A binder for this site on the DUF4440 domain-containing protein from Caenorhabditis elegans had to deal with two kinds of chemistry side by side. The exposed edge of a β-strand offered backbone hydrogen bonds, which demand close alignment. Next to it, a helical surface mixed nonpolar groups with charged side chains, which had to be covered without cutting their charges off from water.

Target sequence: MLVLRLFNTQKARLSQLPKASNEIVKDFISKLANAAGSRDKLSDCFTHDFQFFGCGYTVNKAPFVEKHLATPNPEPLIPKCSSFNGNDSKISFTASHQDGPRENIVDLVISREEKDSPWRLQSGKITNCP

Starting binder, a 66-residue minibinder: QTKIYILPLFPGFSVYAKKRGDYTYFYFDDGSQITFKNDASLDFFLFFLIQILRSYERERKKKKKQ

Modelled complex:
């Protein structure tokens, strides 16, 4: 009885701790994957000023969202590392993404406007361009 | 040196192209933007262009149904 109460108390305390950046990133990647096939849900995963810096190109939100919608069975983002950017409203993370024969290493930033706001992708940059 | 081009793609839908240095910047009437390095492969540019044009056609058809 006492050990079970201590375990339950510890479990409750752990569930009240702020999420680590890697758990927020994991949840965001899942949300992004679950938004596939819905333009409205997918669009809500990006900030209005989103930019993606590819190899020899840059696009903003609209064409990037349309590319995702047009990509059947997309390869997953595999997160590597993450950290908060000086406050709890931005997280930078690195992920790998297989694009045909090329493995892209991508630096991504998610942000939220307020503590209870949803996280949205603000930028992405491929860092291993030839 | 900066060169500017305006390309009417469809009635009421144009692209504004600005060439500056090694890059060309495309601004579409729907707010889409593509920046392209002039010596890069055209495959990504063409892919994004096709998606922008498909999005325009989809919105045009919605307006015709109203």
């Amino acid at each position: 009885m006492l050990v079970l109460r201590l375990f339950n108390t510890q479990k409750a305390r752990l569930s009240q701790l702020p999420k680590a950046s890697n758990e927020i990133v994991k949840d965001f990647i899942s949300k992004l994957a679950n938004a596939a096939g819905s333009r409205d849900k997918l669009s809500d995963c990006f900030t209005h000023d989103f930019q993606f810096f590819g190899c020899g190109y840059t696009v903003n939100k609209a064409p990037f969202v349309e590319k995702h919608l047009a990509t059947p069975n997309p390869e997953p983002l595999i997160p590597k590392c993450s950290s908060f950017n000086g406050n709890d409203s931005k997280i930078s993370f690195t992920a790998s993404h297989q694009d045909g024969p090329r493995e892209n290493i991508v630096d991504l930033v998610i942000s939220r406007e307020e503590k209870d706001s949803p996280w949205r992708l603000q930028s992405g940059k491929i860092t291993n361009c030839p | 040196q900066t060169k500017i081009y305006i390309l009417p793609l469809f009635p009421g839908f144009s692209v504004y192209a600005k060439k500056r240095g090694d890059y060309t910047y495309f601004y579409f009437d729907d707010g889409s933007q593509i920046t392209f390095k002039n010596d890069a492969s055209l495959d990504f540019f063409l892919f994004f262009l096709i998606q922008i044009l498909r999005s325009y056609e989809r919105e045009r058809k919605k307006k015709k149904k109203q």

All structures and changes in binding described here are computational predictions, not experimental observations.

In the starting model, the binder's fourth strand ran along the target's edge, with binder Q33, T35 and K37 pairing backbone to backbone with target N60, T58 and G56. The binder's helix, from F44 to R58, lay across target Y57, V59, P63, E66 and K67. Each round applied changes to the reference, meaning the best design up to that point, and compared the result with it.

## Round 1: Positions 31 and 51

G31A+Q51A ranked about the same as the starting design, which remained the reference. Binder position 31 hydrogen-bonded to target N60 through its backbone, and alanine kept that bond. On the helix, Q51 had rested against target E66, while A51 touched both E66 and K67. Binder S55 also gained a hydrogen bond to E66. The glutamine amide appeared dispensable, although the added contacts brought no net benefit.

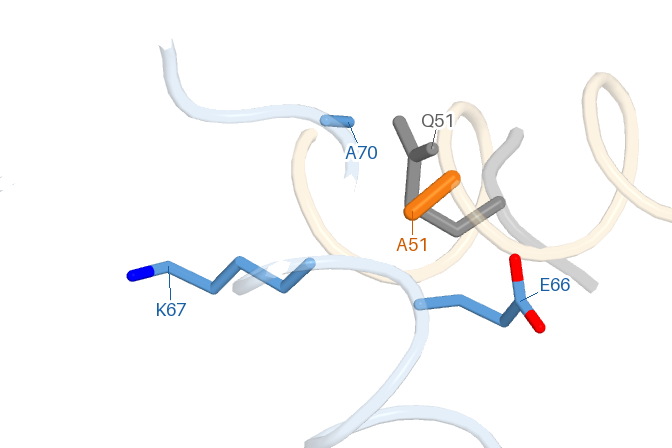
Q51A beside target E66, K67 and A70, with the old side chain in gray, the new one in orange and target residues in blue. Only one of the repeated predictions is pictured each time, with dashes for its possible hydrogen bonds; the text counts only contacts that most of the models share.

## Round 2: Positions 31, 35 and 47

Predicted affinity decreased with G31L+T35N+F47S, and the variant could not be placed reliably on the target. In the reference, binder G31 and T35 had bonded to target N60 and T58, and F47 had leaned on K67. Asparagine favors strands less than threonine does, serine offers little surface to a lysine's hydrocarbon stem, and leucine is bulky for a glycine site. Any of these could have contributed.

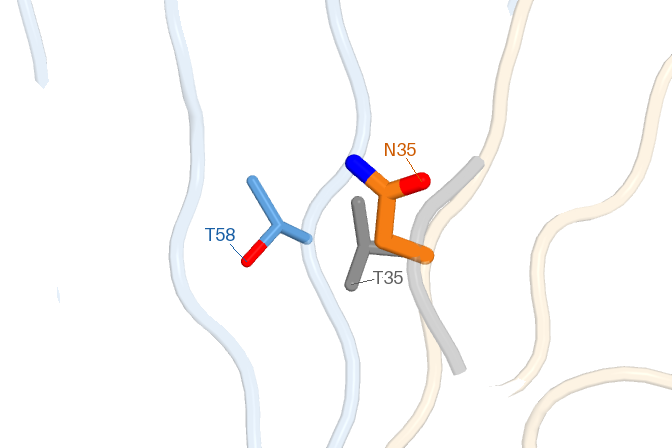
T35N next to target T58.

## Round 3: Positions 33 and 51

Q33E+Q51M left predicted affinity essentially unchanged and was not carried forward. Binder E33 kept the hydrogen bonds and packing that glutamine had made with target N60, as expected for bonds that rely on the backbone. M51 stayed against target E66 and also reached A70. Together, a new negative charge on the strand and a flexible nonpolar side chain on the helix were tolerated.

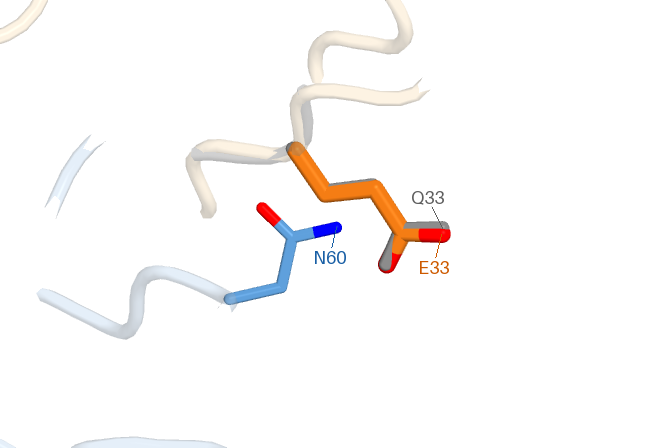
Q33E next to target N60.

## Round 4: Position 52

I52L ranked worse. Binder I52 had packed against the ring of target P63, and with leucine there was no dependable model of the complex. The two side chains have the same size and similar hydrophobicity, but branch at different carbons. This suggested that shape mattered here, either against the proline or in seating the binder's own helix.

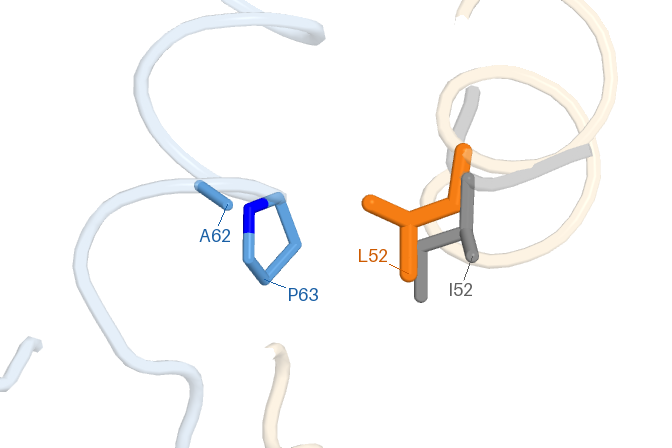
I52L near target A62 and P63.

## Round 5: Positions 37 and 47

With K37F+F47M, predicted affinity fell and the binding arrangement became uncertain. Binder K37 had closed one end of the strand pairing, bonding to and lying against target G56, while F47 had covered K67. Phenylalanine could in principle make the same backbone bond, but its ring might have fitted poorly there. Alternatively, methionine might have been a weak substitute for the flat ring at 47.

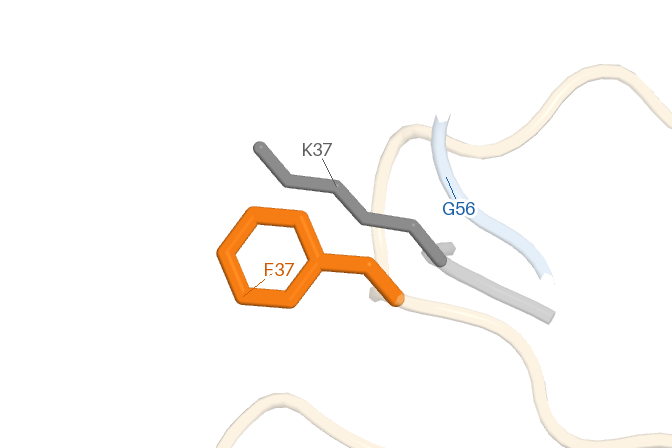
K37F beside target G56.

## Round 6: Positions 32, 51 and 58

S32V+Q51K+R58Y ranked below the reference and yielded no trustworthy pose. Binder S32 had sat against target P63, Q51 against E66, and R58 had formed a salt bridge with E66 despite lying near the like-charged target R39. Tyrosine removed that repulsion but could not supply the salt bridge. Valine added bulk by the proline, and K51 put a positive charge near target K67 as well as E66. These effects could not be separated.

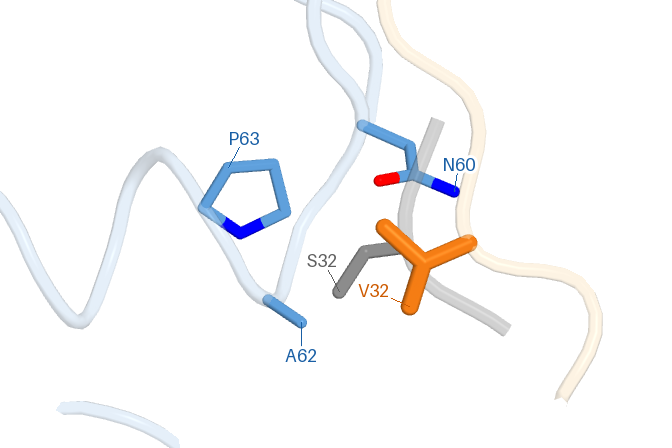
S32V among target N60, A62 and P63.

## Round 7: Position 34

I34S lowered predicted affinity. Binder I34 had packed on target V59, making a nonpolar contact right beside the paired backbones, and the serine variant had no reliably modelled position. A small hydroxyl-bearing side chain would leave the valine poorly covered and favors the strand conformation less, so the isoleucine probably supported both packing and alignment.

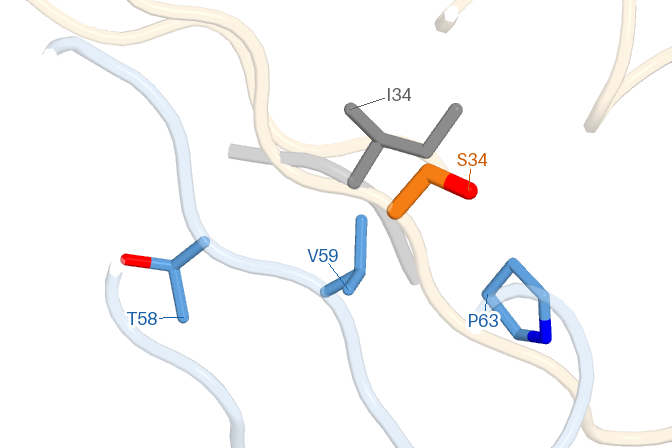
I34S laid onto the earlier design's pose, with target T58, V59 and P63.

## Round 8: Positions 44 and 47

F44M+F47E ranked worse, leaving the starting design in place as the reference. Binder F44 had contacted target Y57 and F47 had contacted K67, but with both rings gone the prediction did not settle on a credible complex. Glutamate might have seemed a natural partner for lysine. In this combination, any such attraction apparently failed to make up for the lost aromatic surface.

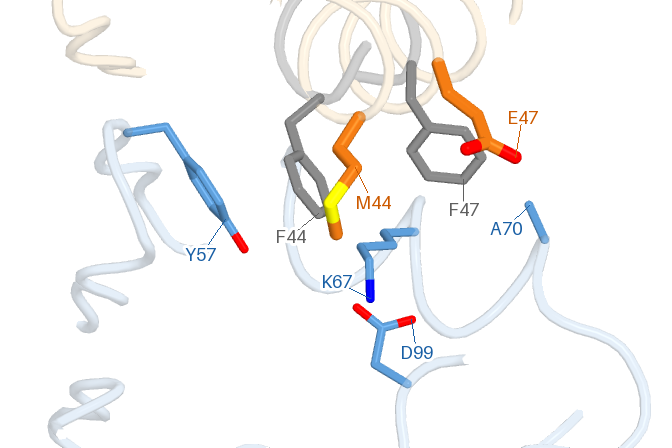
F44M+F47E laid onto the earlier design's pose, with target Y57, K67, A70 and D99.

## Round 9: Position 48

Predicted affinity dropped with F48M, and the binder's placement was no longer well defined. Binder F48 had reached target Y57 and V59 on the strand as well as P63 and K67 on the helix, bridging the two halves of the site. Methionine is also nonpolar, so hydrophobicity alone seemed insufficient. The broad, rigid ring probably filled this space better than a flexible chain could.

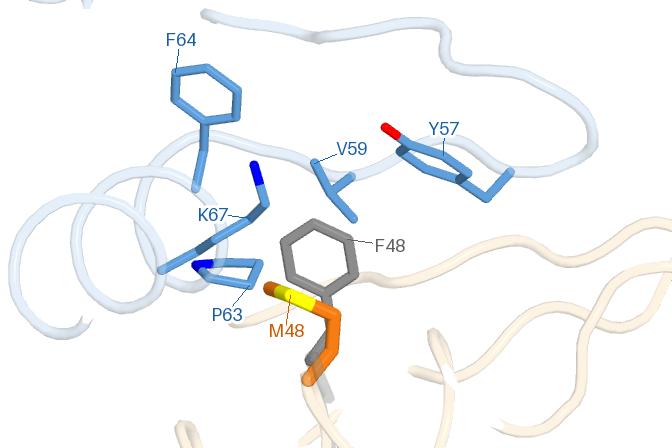
F48M surrounded by target Y57, V59, P63, F64 and K67.

## Round 10: Positions 34, 35 and 55

I34Q+T35Y+S55K also ranked worse, with no convincing bound model. The changes replaced the binder's contacts with target V59, T58 and E66, respectively. A polar glutamine facing V59 was a plausible cause, given round 7. However, the large tyrosine on the strand or the long lysine in place of S55 could also have interfered.

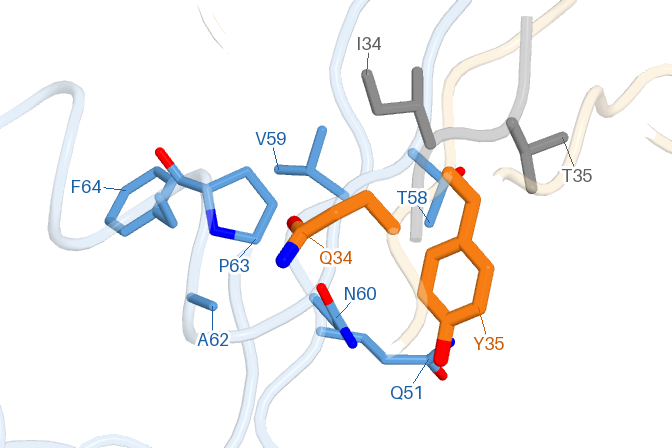
I34Q+T35Y laid onto the earlier design's pose, with the target's Q51, T58, V59, N60, A62, P63 and F64.

## Round 11: Positions 33, 51 and 55

Q33A+Q51L+S55A ranked better and became the reference. Binder A33 preserved the backbone bonds to target N60, and A55 still lay against E66. L51 covered both E66 and K67, where glutamine had touched only E66. Meanwhile, binder T35 lost its packing against target T58.

Leucine could plausibly lie along the hydrocarbon portions of the charged target residues while leaving their tips in water, and both leucine and alanine favor helices. Still, A51 had touched the same residues in round 1 without a gain, and no single change could be credited here.

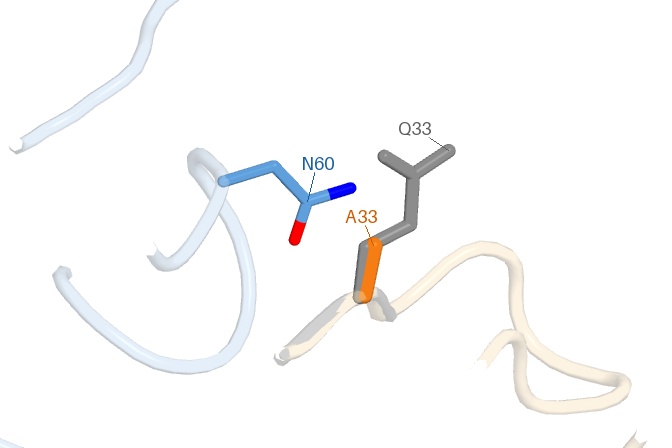
Q33A next to target N60.

## Round 12: Positions 35 and 44

Predicted affinity increased with T35I+F44E, and both changes were carried forward. Binder I35 kept the backbone bond to target T58 and restored the packing lost in the previous round. Isoleucine retains threonine's strand-friendly branching while offering more nonpolar surface, which may have helped. E44 still rested on target Y57, so that contact did not require a ring, and binder A40 newly touched target G56. How the gain divided between the two changes remained unknown.

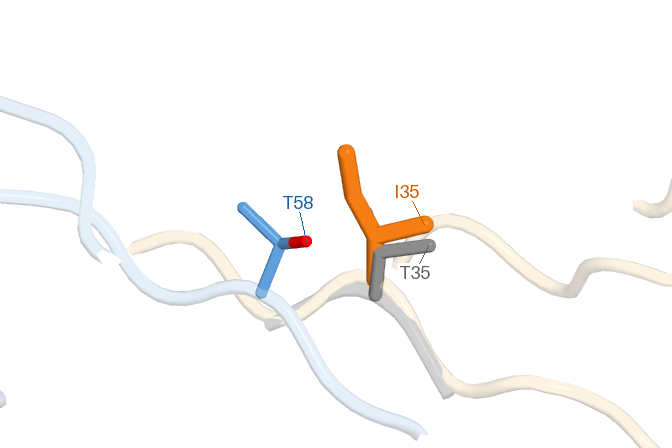
T35I beside target T58.

## Round 13: Position 32

S32D ranked far worse. Binder S32 had nestled against target P63, and the aspartate variant gave no reliable complex. The likely difficulty was fitting a larger, charged group into close quarters beside the proline, where a carboxylate could lose water without finding a partner.

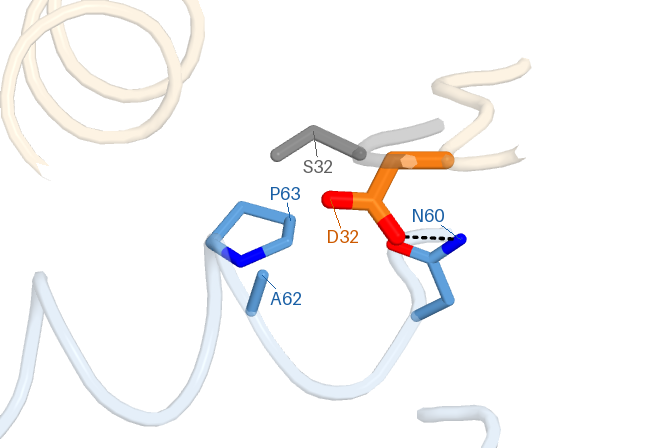
S32D among target N60, A62 and P63.

## Round 14: Position 44

E44M made no appreciable difference to the ranking, so the reference kept glutamate. Binder M44 packed on target Y57, as glutamate and phenylalanine had before it. The position seemed indifferent to the charge, which argued against a specific electrostatic role for E44. It also cast suspicion on F47E in round 8, although that variant had a different background.

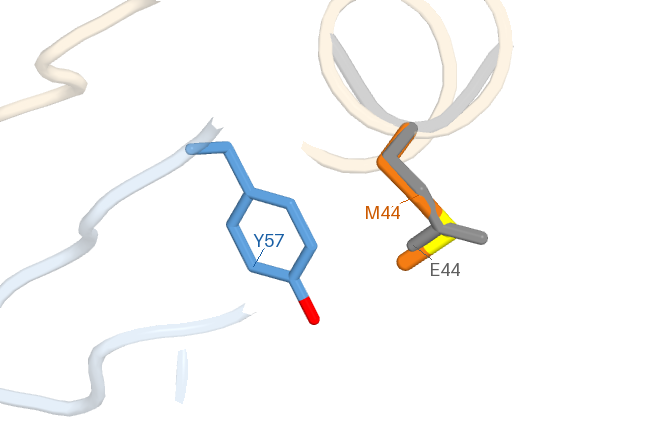
E44M against target Y57.

## Round 15: Positions 44, 48 and 51

E44M+F48L+L51R caused a large decrease in predicted affinity, and no pose could be assigned with confidence. Because E44M alone had been neutral, the other changes were the likelier causes. Leucine at binder position 48 removed the ring that had spanned target Y57, V59, P63 and K67. Arginine at 51 replaced a nonpolar cover for target E66 and K67 with a charge that could repel the lysine.

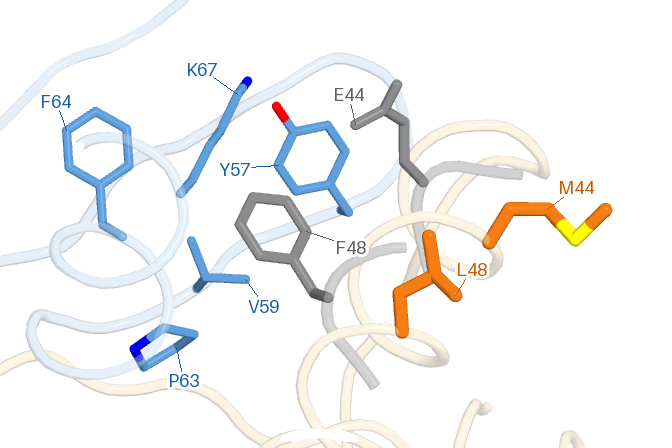
E44M+F48L laid onto the earlier design's pose, with target Y57, V59, P63, F64 and K67.

## Round 16: Position 36

F36R ranked better and was adopted as the reference. Binder position 36, on the pairing strand, only grazed target G56 with either side chain, so the contacts did not explain the gain. An effect on the binder's own structure or surface charge was possible but unproven.

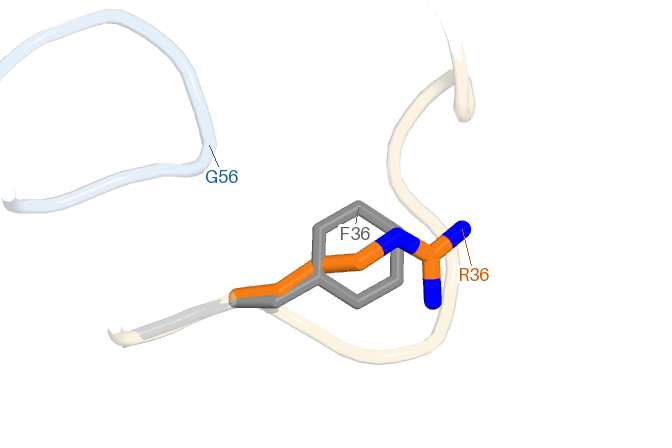
F36R near target G56.

## Round 17: Position 51

Shortening the side chain with L51S decreased predicted affinity. Binder S51 kept the contact with target E66 but lost the one with K67. This single change supported the idea that leucine was useful as a nonpolar cover across both residues, although serine's weaker preference for helices might also have played a part.

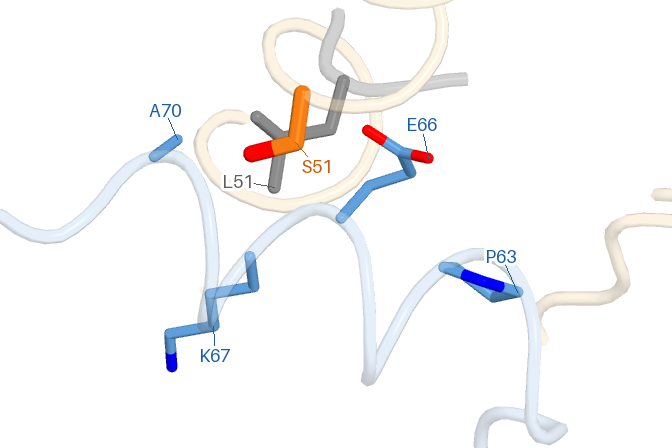
L51S near target P63, E66, K67 and A70.

## Round 18: Positions 29, 32 and 52

D29S+S32A+I52L ranked worse and was set aside. Binder position 29, in a loop, made no consistent target contact with either residue. Where S32 had packed on target P63, A32 only brushed N60, A62 and P63. L52 did still pack on the proline. Looser contact at 32 and the altered branching at 52, already unfavorable in round 4, were both plausible contributors.

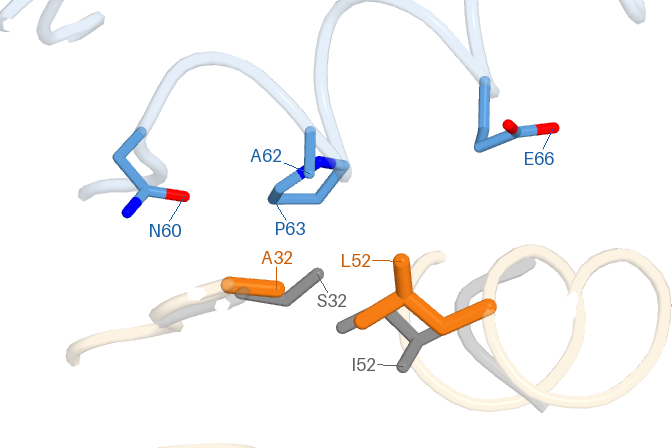
S32A+I52L near target N60, A62, P63 and E66.

## The resulting design

The best design overall came from round 16 and carried Q33A+T35I+F36R+F44E+Q51L+S55A. It ranked far better than the start, and its interface was predicted with confidence.

Final binder: QTKIYILPLFPGFSVYAKKRGDYTYFYFDDGSAIIRKNDASLDEFLFFLILILRAYERERKKKKKQ

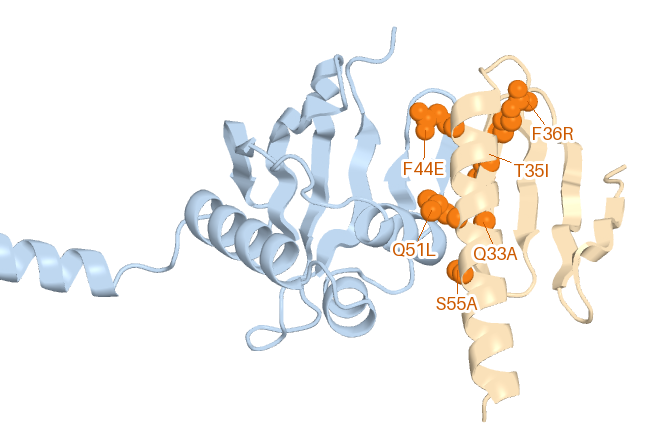
The whole final complex, with the target in pale blue, the binder in pale orange and side chains that differ from the start as orange spheres.

## What the predictions favored

The predictions favored a binder strand paired with target G56, T58 and N60 through the backbones of positions 37, 35 and 33. Position 33 accepted varied side chains, and isoleucine at 35 was part of an improved design. Beside this pairing, the preferred arrangement had nonpolar I34 on target V59, the aromatic F48 between the target's strand and helix, and small S32 and β-branched I52 against target P63.

Further along the target helix, the models favored nonpolar L51 across E66 and K67, with A55 alongside. Binder F47 on K67 and the R58 salt bridge to E66 were retained, though neither was tested alone. Position 44 was permissive, and arginine was preferred to phenylalanine at 36 for reasons that stayed unclear.

The clearest things to avoid were aspartate at binder position 32, serine at 34 or 51, methionine in place of the ring at 48, and leucine at 52. Charges introduced at 47, 51 or 55 to face the target's E66 and K67 appeared only in variants that ranked worse, though always alongside other changes.